Interviewer: The target is a stage 0 sporulation protein A homolog from a Lachnospiraceae bacterium, possibly just one domain.

Target sequence: MKRILIIDDSPFIYKEVAATLEGLDYEVIGHAKSGEEGIAMVQELQPDIITLDIVMPGIDGIETAQKLIEIAPNTKIVMLSSLCDHDTVSEVESLGLKYLVSKPIEKEVLIETLEKVCKE

Starting nanobody: QVQLQESGGGLVQAGGSLRLSCAASGSIGRLIWMGWYRQAPGKEREQVAGIKSDGSTNYADSVKGRFTISRDNDTVYLQMNSLKPEDTAVYYCAAVYYPGYILVIDGSYWGQGTQVTVSS

Computed backbone of the complex, before any changes:
Amino acid sequence: MKRILIIDDSPFIYKEVAATLEGLDYEVIGHAKSGEEGIAMVQELQPDIITLDIVMPGIDGIETAQKLIEIAPNTKIVMLSSLCDHDTVSEVESLGLKYLVSKPIEKEVLIETLEKVCKE
Amino acid sequence: QVQLQESGGGLVQAGGSLRLSCAASGSIGRLIWMGWYRQAPGKEREQVAGIKSDGSTNYADSVKGRFTISRDNDTVYLQMNSLKPEDTAVYYCAAVYYPGYILVIDGSYWGQGTQVTVSS
């Protein structure tokens, strides 16, 4: 059972991810509504996987990911974005991250992404 | 493994119109986003317009109301009306695809660029 923390300011994404993962070998253990809250919750909850939205108020998902890589280097990060243009892809790649899922989330894509992340 | 080929650039008088096309070919995966960037001499490359796989579009403020992006499968078009000398630039097509079963960030591609020159 892999433990997932969702970092996203929208309740819609939380519900969508939780519904997609229902009945699978994943447990959503928390939902942070900002990058700052997410950083604190990672330290408390020590998730296996983070799903991280890029566009958030306060520190954005890119800045959040930079911090998470530093403080939780063994935690896997899957970026989510409604903005998956070339610039966004390049920015995620510059962090050394491999996984970006476009919103709206397709169930098959999210499940495949999580399977690949767990194998690495 | 995806090649992008732009066409439709050239020289036009201020107030005129041009239509750019960009065709994607090769081992095409699942389309996420296609769009246009431009780079004027001495300036940074900027996103002009984009279109997501679901058909939603975005535009730079400087071109709203004058430029229209559209897509037909793996070909993207940029209709440029009411052209100004400030629109003079090399225009680049860009695309983001999911490559097959591997969700890796290296699914983004550039064209070679096409020159647009707007004379006063």

Where is the site?

Designer: Around target residues S82 to E93 and K98 to V109. The nanobody's framework residues Y37, Q47 and W110 hydrogen-bond to the target's D85–D87 stretch, while I105 in CDR3 pairs backbones with target K98. Numbering is sequential along each chain, not an antibody scheme. All structures and binding outcomes here are computed, not measured.

Interviewer: After K52E and L103Y, does binding go down?

Designer: Yes, predicted binding drops. K52 in CDR2 hydrogen-bonds to the backbone of target S82, and L103 in CDR3 grazes target K98 and Y99. The variant has no reliable pose, so the cause is unclear. The starting design remains our template, the best so far.

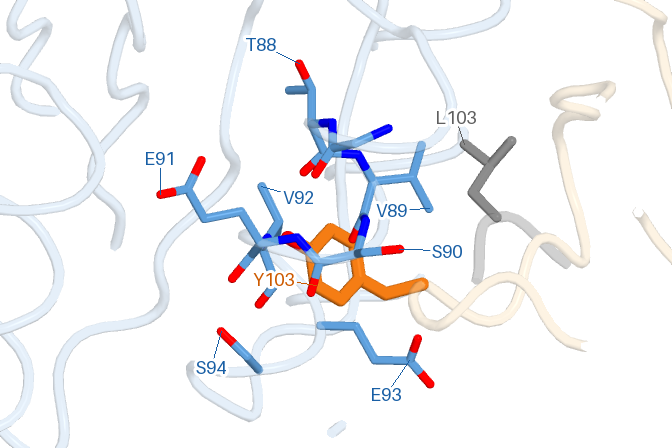
L103Y overlaid on the earlier pose near target D87–S94, with the old side chain gray, the new orange and target residues blue. These views use one predicted model apiece and draw its polar contacts as dashes; the text goes by what most predictions agree on, which may be fewer bonds.

Interviewer: Rank W33F with Y109R against the template.

Designer: The template is predicted to bind more strongly. Its W33 in CDR1 rests against target D85, and Y109 in CDR3 brushes target H86. Losing aromatic surface may matter, but the variant cannot be placed confidently.

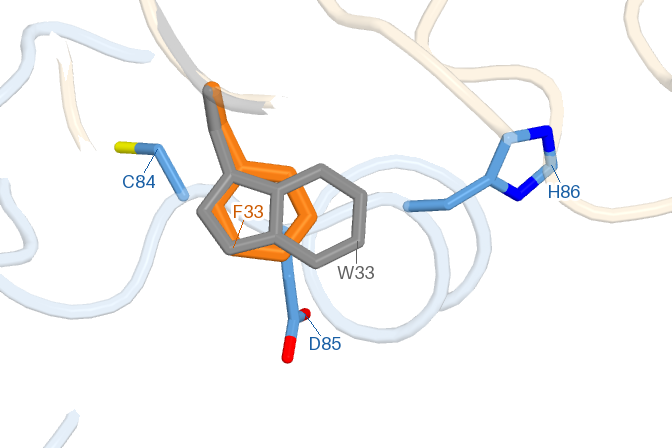
W33F overlaid on the earlier pose beside target C84, D85 and H86.

Interviewer: Do A94L and L103K tend to improve or spoil binding?

Designer: They tend to spoil it, in the prediction. A94 in CDR3 sits against target H86, where leucine may not fit. With the new contacts uncertain, the lysine could equally be responsible.

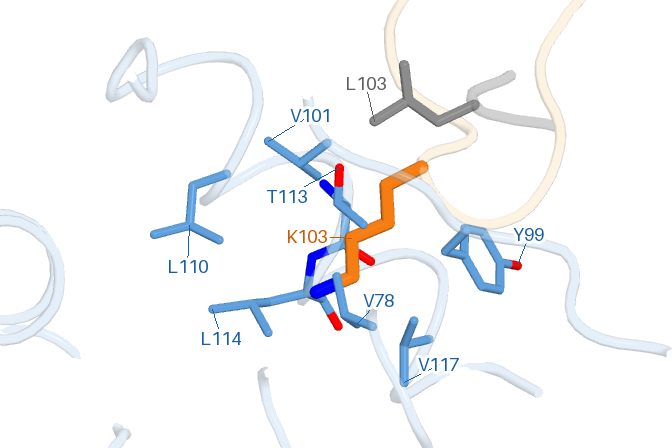
L103K overlaid on the earlier pose near target Y99, V101 and T113.

Interviewer: Does Y98R with V104F hurt or help?

Designer: It hurts predicted binding. In CDR3, Y98 hydrogen-bonds to target S102's backbone and leans on target V109, while V104 skims target K98. Arginine may replace that ring poorly, though no dependable pose shows it.

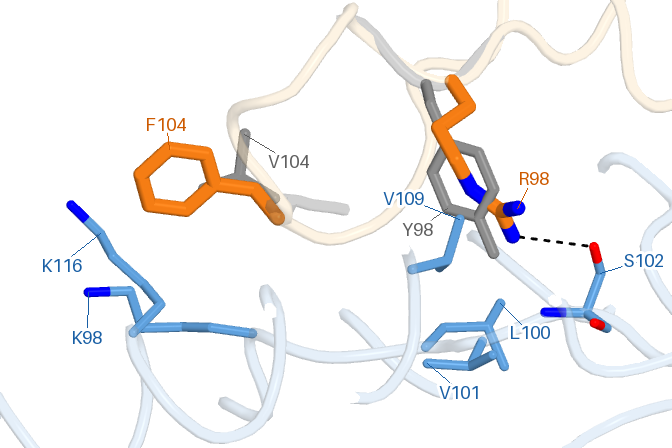
Y98R and V104F with target K98, S102 and V109.

Interviewer: Suppose W33R and V96K are present. Is this a poorer binder?

Designer: Yes, a poorer one is predicted. Both original residues contact target D85, and V96 in CDR3 also meets target V89. Positive charges near aspartate look attractive, but may sacrifice nonpolar packing. The variant's placement is unresolved.

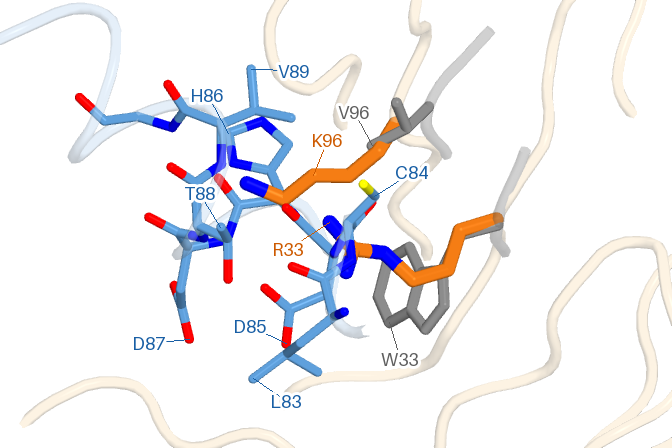
W33R and V96K overlaid on the earlier pose near target D85, H86 and V89.

Interviewer: Is the Y98Q, S108L variant likely to gain or lose affinity?

Designer: It is predicted to gain, and becomes the template. At CDR3 position 108, leucine gives up serine's hydrogen bond to target H86 but covers target H86, V89 and S90. The binder's Y109 gains a backbone hydrogen bond to that histidine. Q98 loses tyrosine's bond to target S102 and only grazes target V109. Broader helix packing may explain the gain, though neither substitution is isolated.

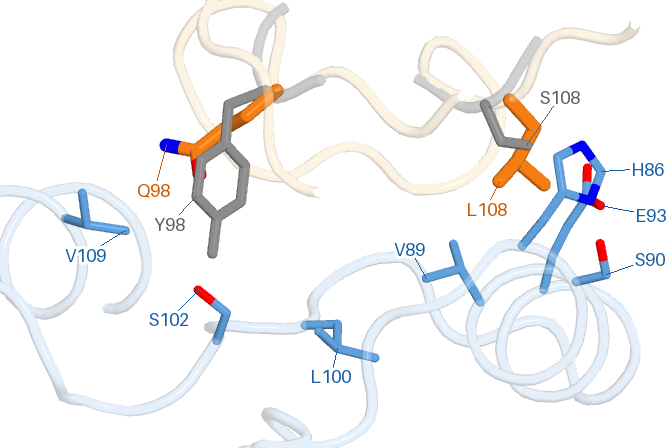
S108L and Y98Q with target H86, V89, S90 and V109.

Interviewer: After Y101D and L103G, does binding fall?

Designer: No, predicted binding rises, and both substitutions carry forward. Where leucine merely brushes target K98, G103 forms a backbone-to-backbone hydrogen bond with target L100, perhaps because glycine lets CDR3 approach the strand. D101 keeps tyrosine's packing against target K116, though not E112. The binder's I102 also gains contacts with target V109 and K116, and W33 with target C84.

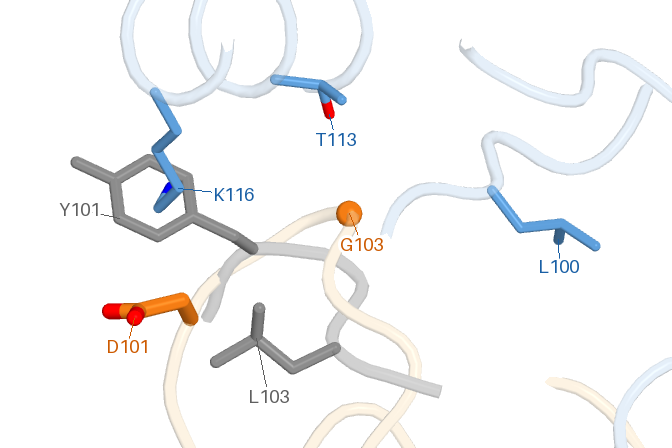
L103G and Y101D near target L100, T113 and K116, with the old binder overlaid on the new pose.

Interviewer: Which binds more strongly, the A94D, G103T variant or the template?

Designer: The template, by a wide predicted margin. Aspartate may bury a charge against target H86, and threonine may disturb the backbone pairing with target L100. Both are inferences, since no trustworthy pose emerges.

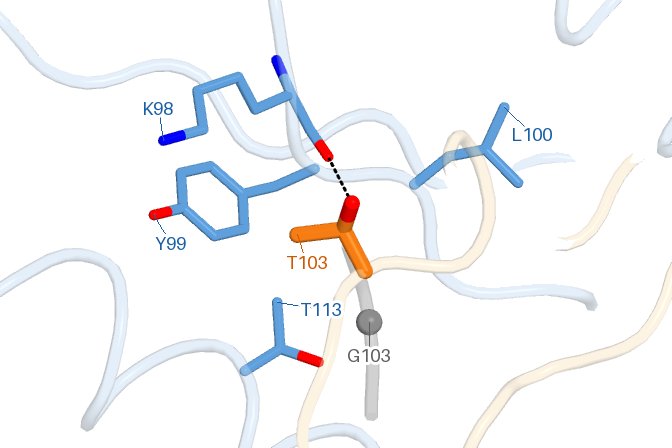
G103T with target Y99, L100 and T113.

Interviewer: Do K52Y and I102V improve or spoil binding?

Designer: They improve predicted binding greatly, and join the template. K52 hydrogen-bonds to the target backbone at S82 and K103; tyrosine instead bonds to it at C84 and D85, and lies against C84. In CDR3, V102 rests on target K116, replacing isoleucine's backbone bond there and its packing on target V109. The binder's G103 gains a backbone bond to target T113, and V104 reaches target K116. Either substitution could drive the gain.

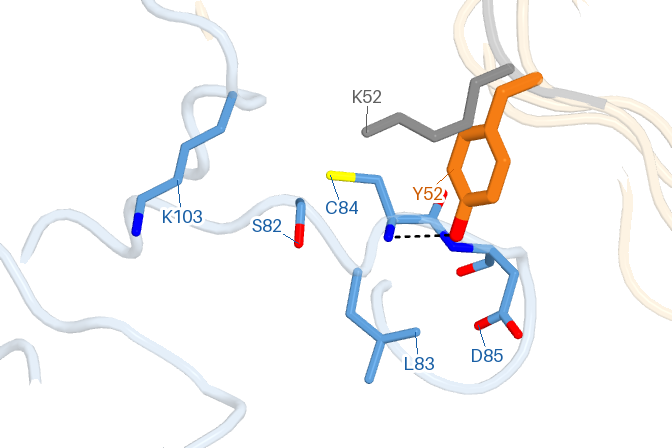
K52Y with target S82, C84, D85 and K103.

Interviewer: Say whether W33N with G103I hurts or helps.

Designer: It hurts badly, as modelled. Asparagine probably cannot cover target D85 and H86 as tryptophan does, and isoleucine may obstruct the backbone bonds to target L100 and T113. The new contacts are too uncertain to tell.

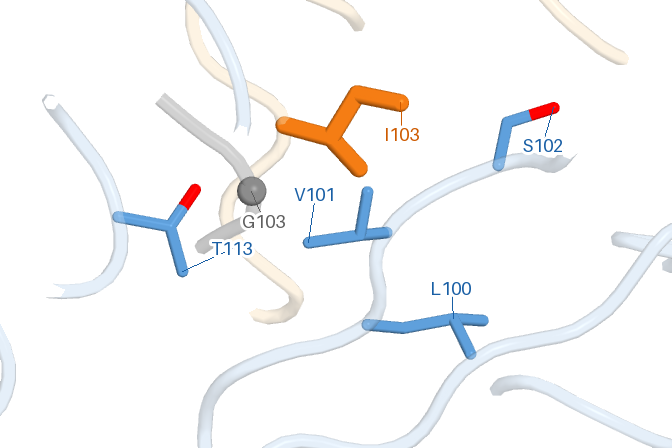
G103I with target L100, S102 and T113.

Interviewer: Would Y52F with D101Y make a poorer binder?

Designer: Yes, it is expected to be poorer. F52 lies against target L83, C84 and D85 but lacks the hydroxyl for hydrogen bonding. Y101 settles on target E112, which aspartate only skims. The missing hydroxyl is a plausible cause, though other contacts shift too, including the loss of Q98's bond to target L100.

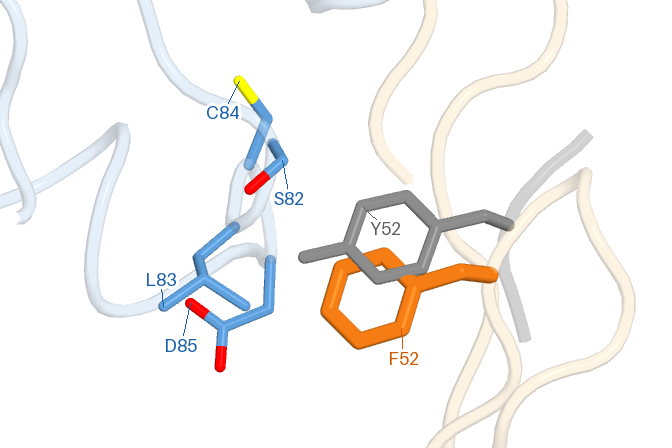
Y52F with target L83, C84 and D85.

Interviewer: Assess whether D101E with L108I gains or loses affinity.

Designer: A large loss is predicted. Either acid at binder position 101 makes only glancing contact. I108 keeps target H86 and V89 but loses S90. The binder's Q98 and G103 lose their hydrogen bonds, and V104 pairs with target L100 instead, suggesting that CDR3 slips along the strand.

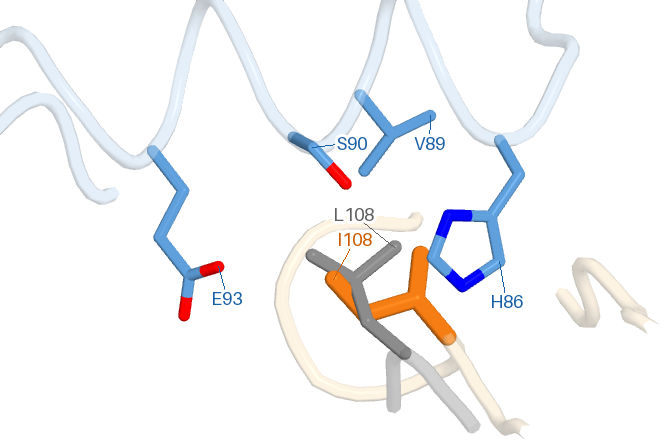
L108I with target H86, V89 and S90.

Interviewer: After Y52W and G103F, does binding go down?

Designer: Yes, predicted binding falls sharply. The template hydrogen-bonds through these positions to target C84, D85, L100 and T113. Bulkier rings may disrupt both patches, but there is no convincing pose to inspect.

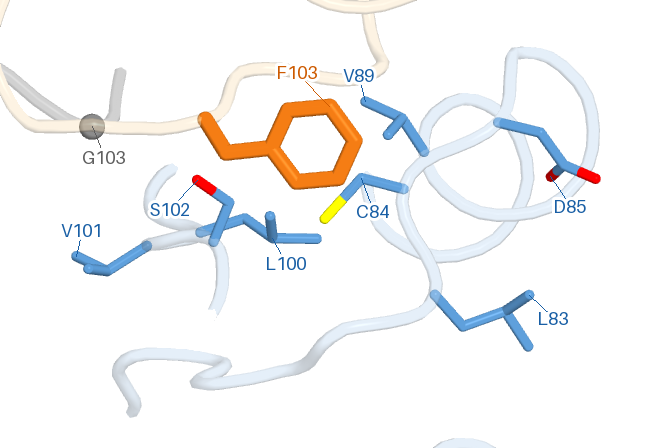
G103F overlaid on the earlier pose near target C84, V89 and L100.

Interviewer: Rank Y52L with Q98L against the template.

Designer: The template is computed to be far stronger. L52 only grazes target S82 and C84, and L98 only grazes target L100. Neither side chain can hydrogen-bond to the target backbone as its predecessor does, which probably explains the loss.

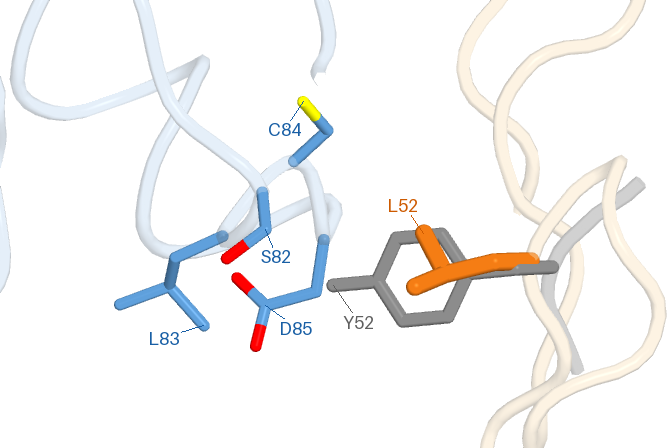
Y52L with target S82, C84 and D85.

Interviewer: Do R30P and Y52F tend to improve or spoil binding?

Designer: They are predicted to spoil it severely. In CDR1, R30 lightly touches target S102, E106 and V109, whereas proline makes no lasting contact. F52 again keeps packing but loses the bonds to target C84 and D85. Proline might also distort its loop.

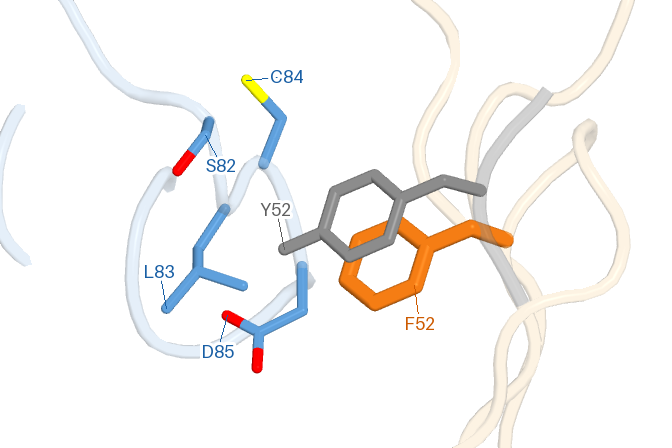
Y52F beside target S82 through D85.

Interviewer: Does Y52W with V102N hurt or help?

Designer: It hurts predicted binding greatly. W52 meets target P11 and K33, away from tyrosine's site, while N102 loses valine's hold on target K116. The binder's Q98, V104 and I105 also lose contacts, suggesting a shifted pose.

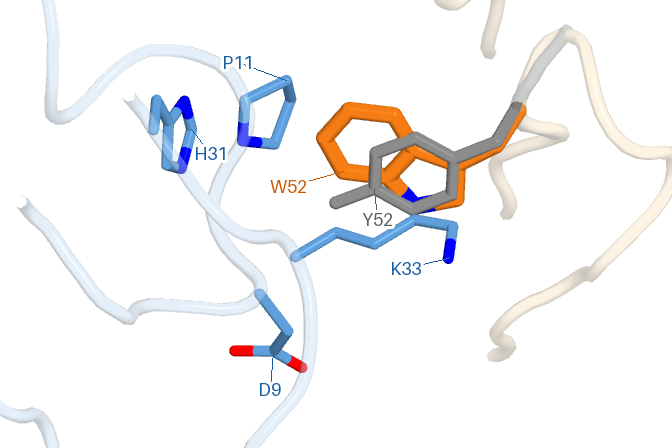
Y52W near target P11 and K33, with the old binder overlaid on the new pose.

Interviewer: Which design is best overall?

Designer: The one carrying K52Y, Y98Q, Y101D, I102V, L103G and S108L. It has a confidently modelled interface and is predicted to bind far better than the start.

Its sequence: QVQLQESGGGLVQAGGSLRLSCAASGSIGRLIWMGWYRQAPGKEREQVAGIYSDGSTNYADSVKGRFTISRDNDTVYLQMNSLKPEDTAVYYCAAVYQPGDVGVIDGLYWGQGTQVTVSS

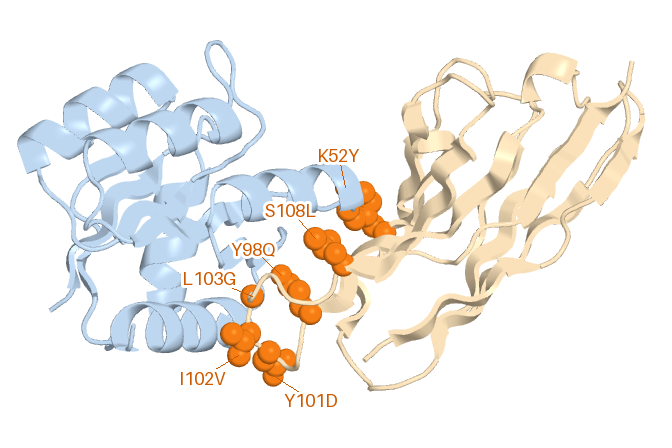
The final complex, with the target pale blue, the binder pale orange and side chains that differ from the start as orange spheres.

Interviewer: What does this target want from a binder?

Designer: The predictions favor holding two patches. Around target C84–S90, they favor tyrosine at binder position 52, offering both a ring and a hydroxyl, and leucine at 108 against the helix. The binder's W33, Y37, small A94, V96 and W110 surround target H86, while Q47 hydrogen-bonds to target D85.

Along the target's K98–L100 strand, they favor backbone pairing by CDR3, with glycine at 103, hydrophobic I105 and a hydrogen-bonding glutamine at 98. Valines at 102 and 104 cover nearby target K116.

They disfavor replacing the binder's Y52 or W33, adding a side chain back at 103, isoleucine at 108, and charges at 94 or 96. Since substitutions come in pairs throughout, each single-position preference remains an inference.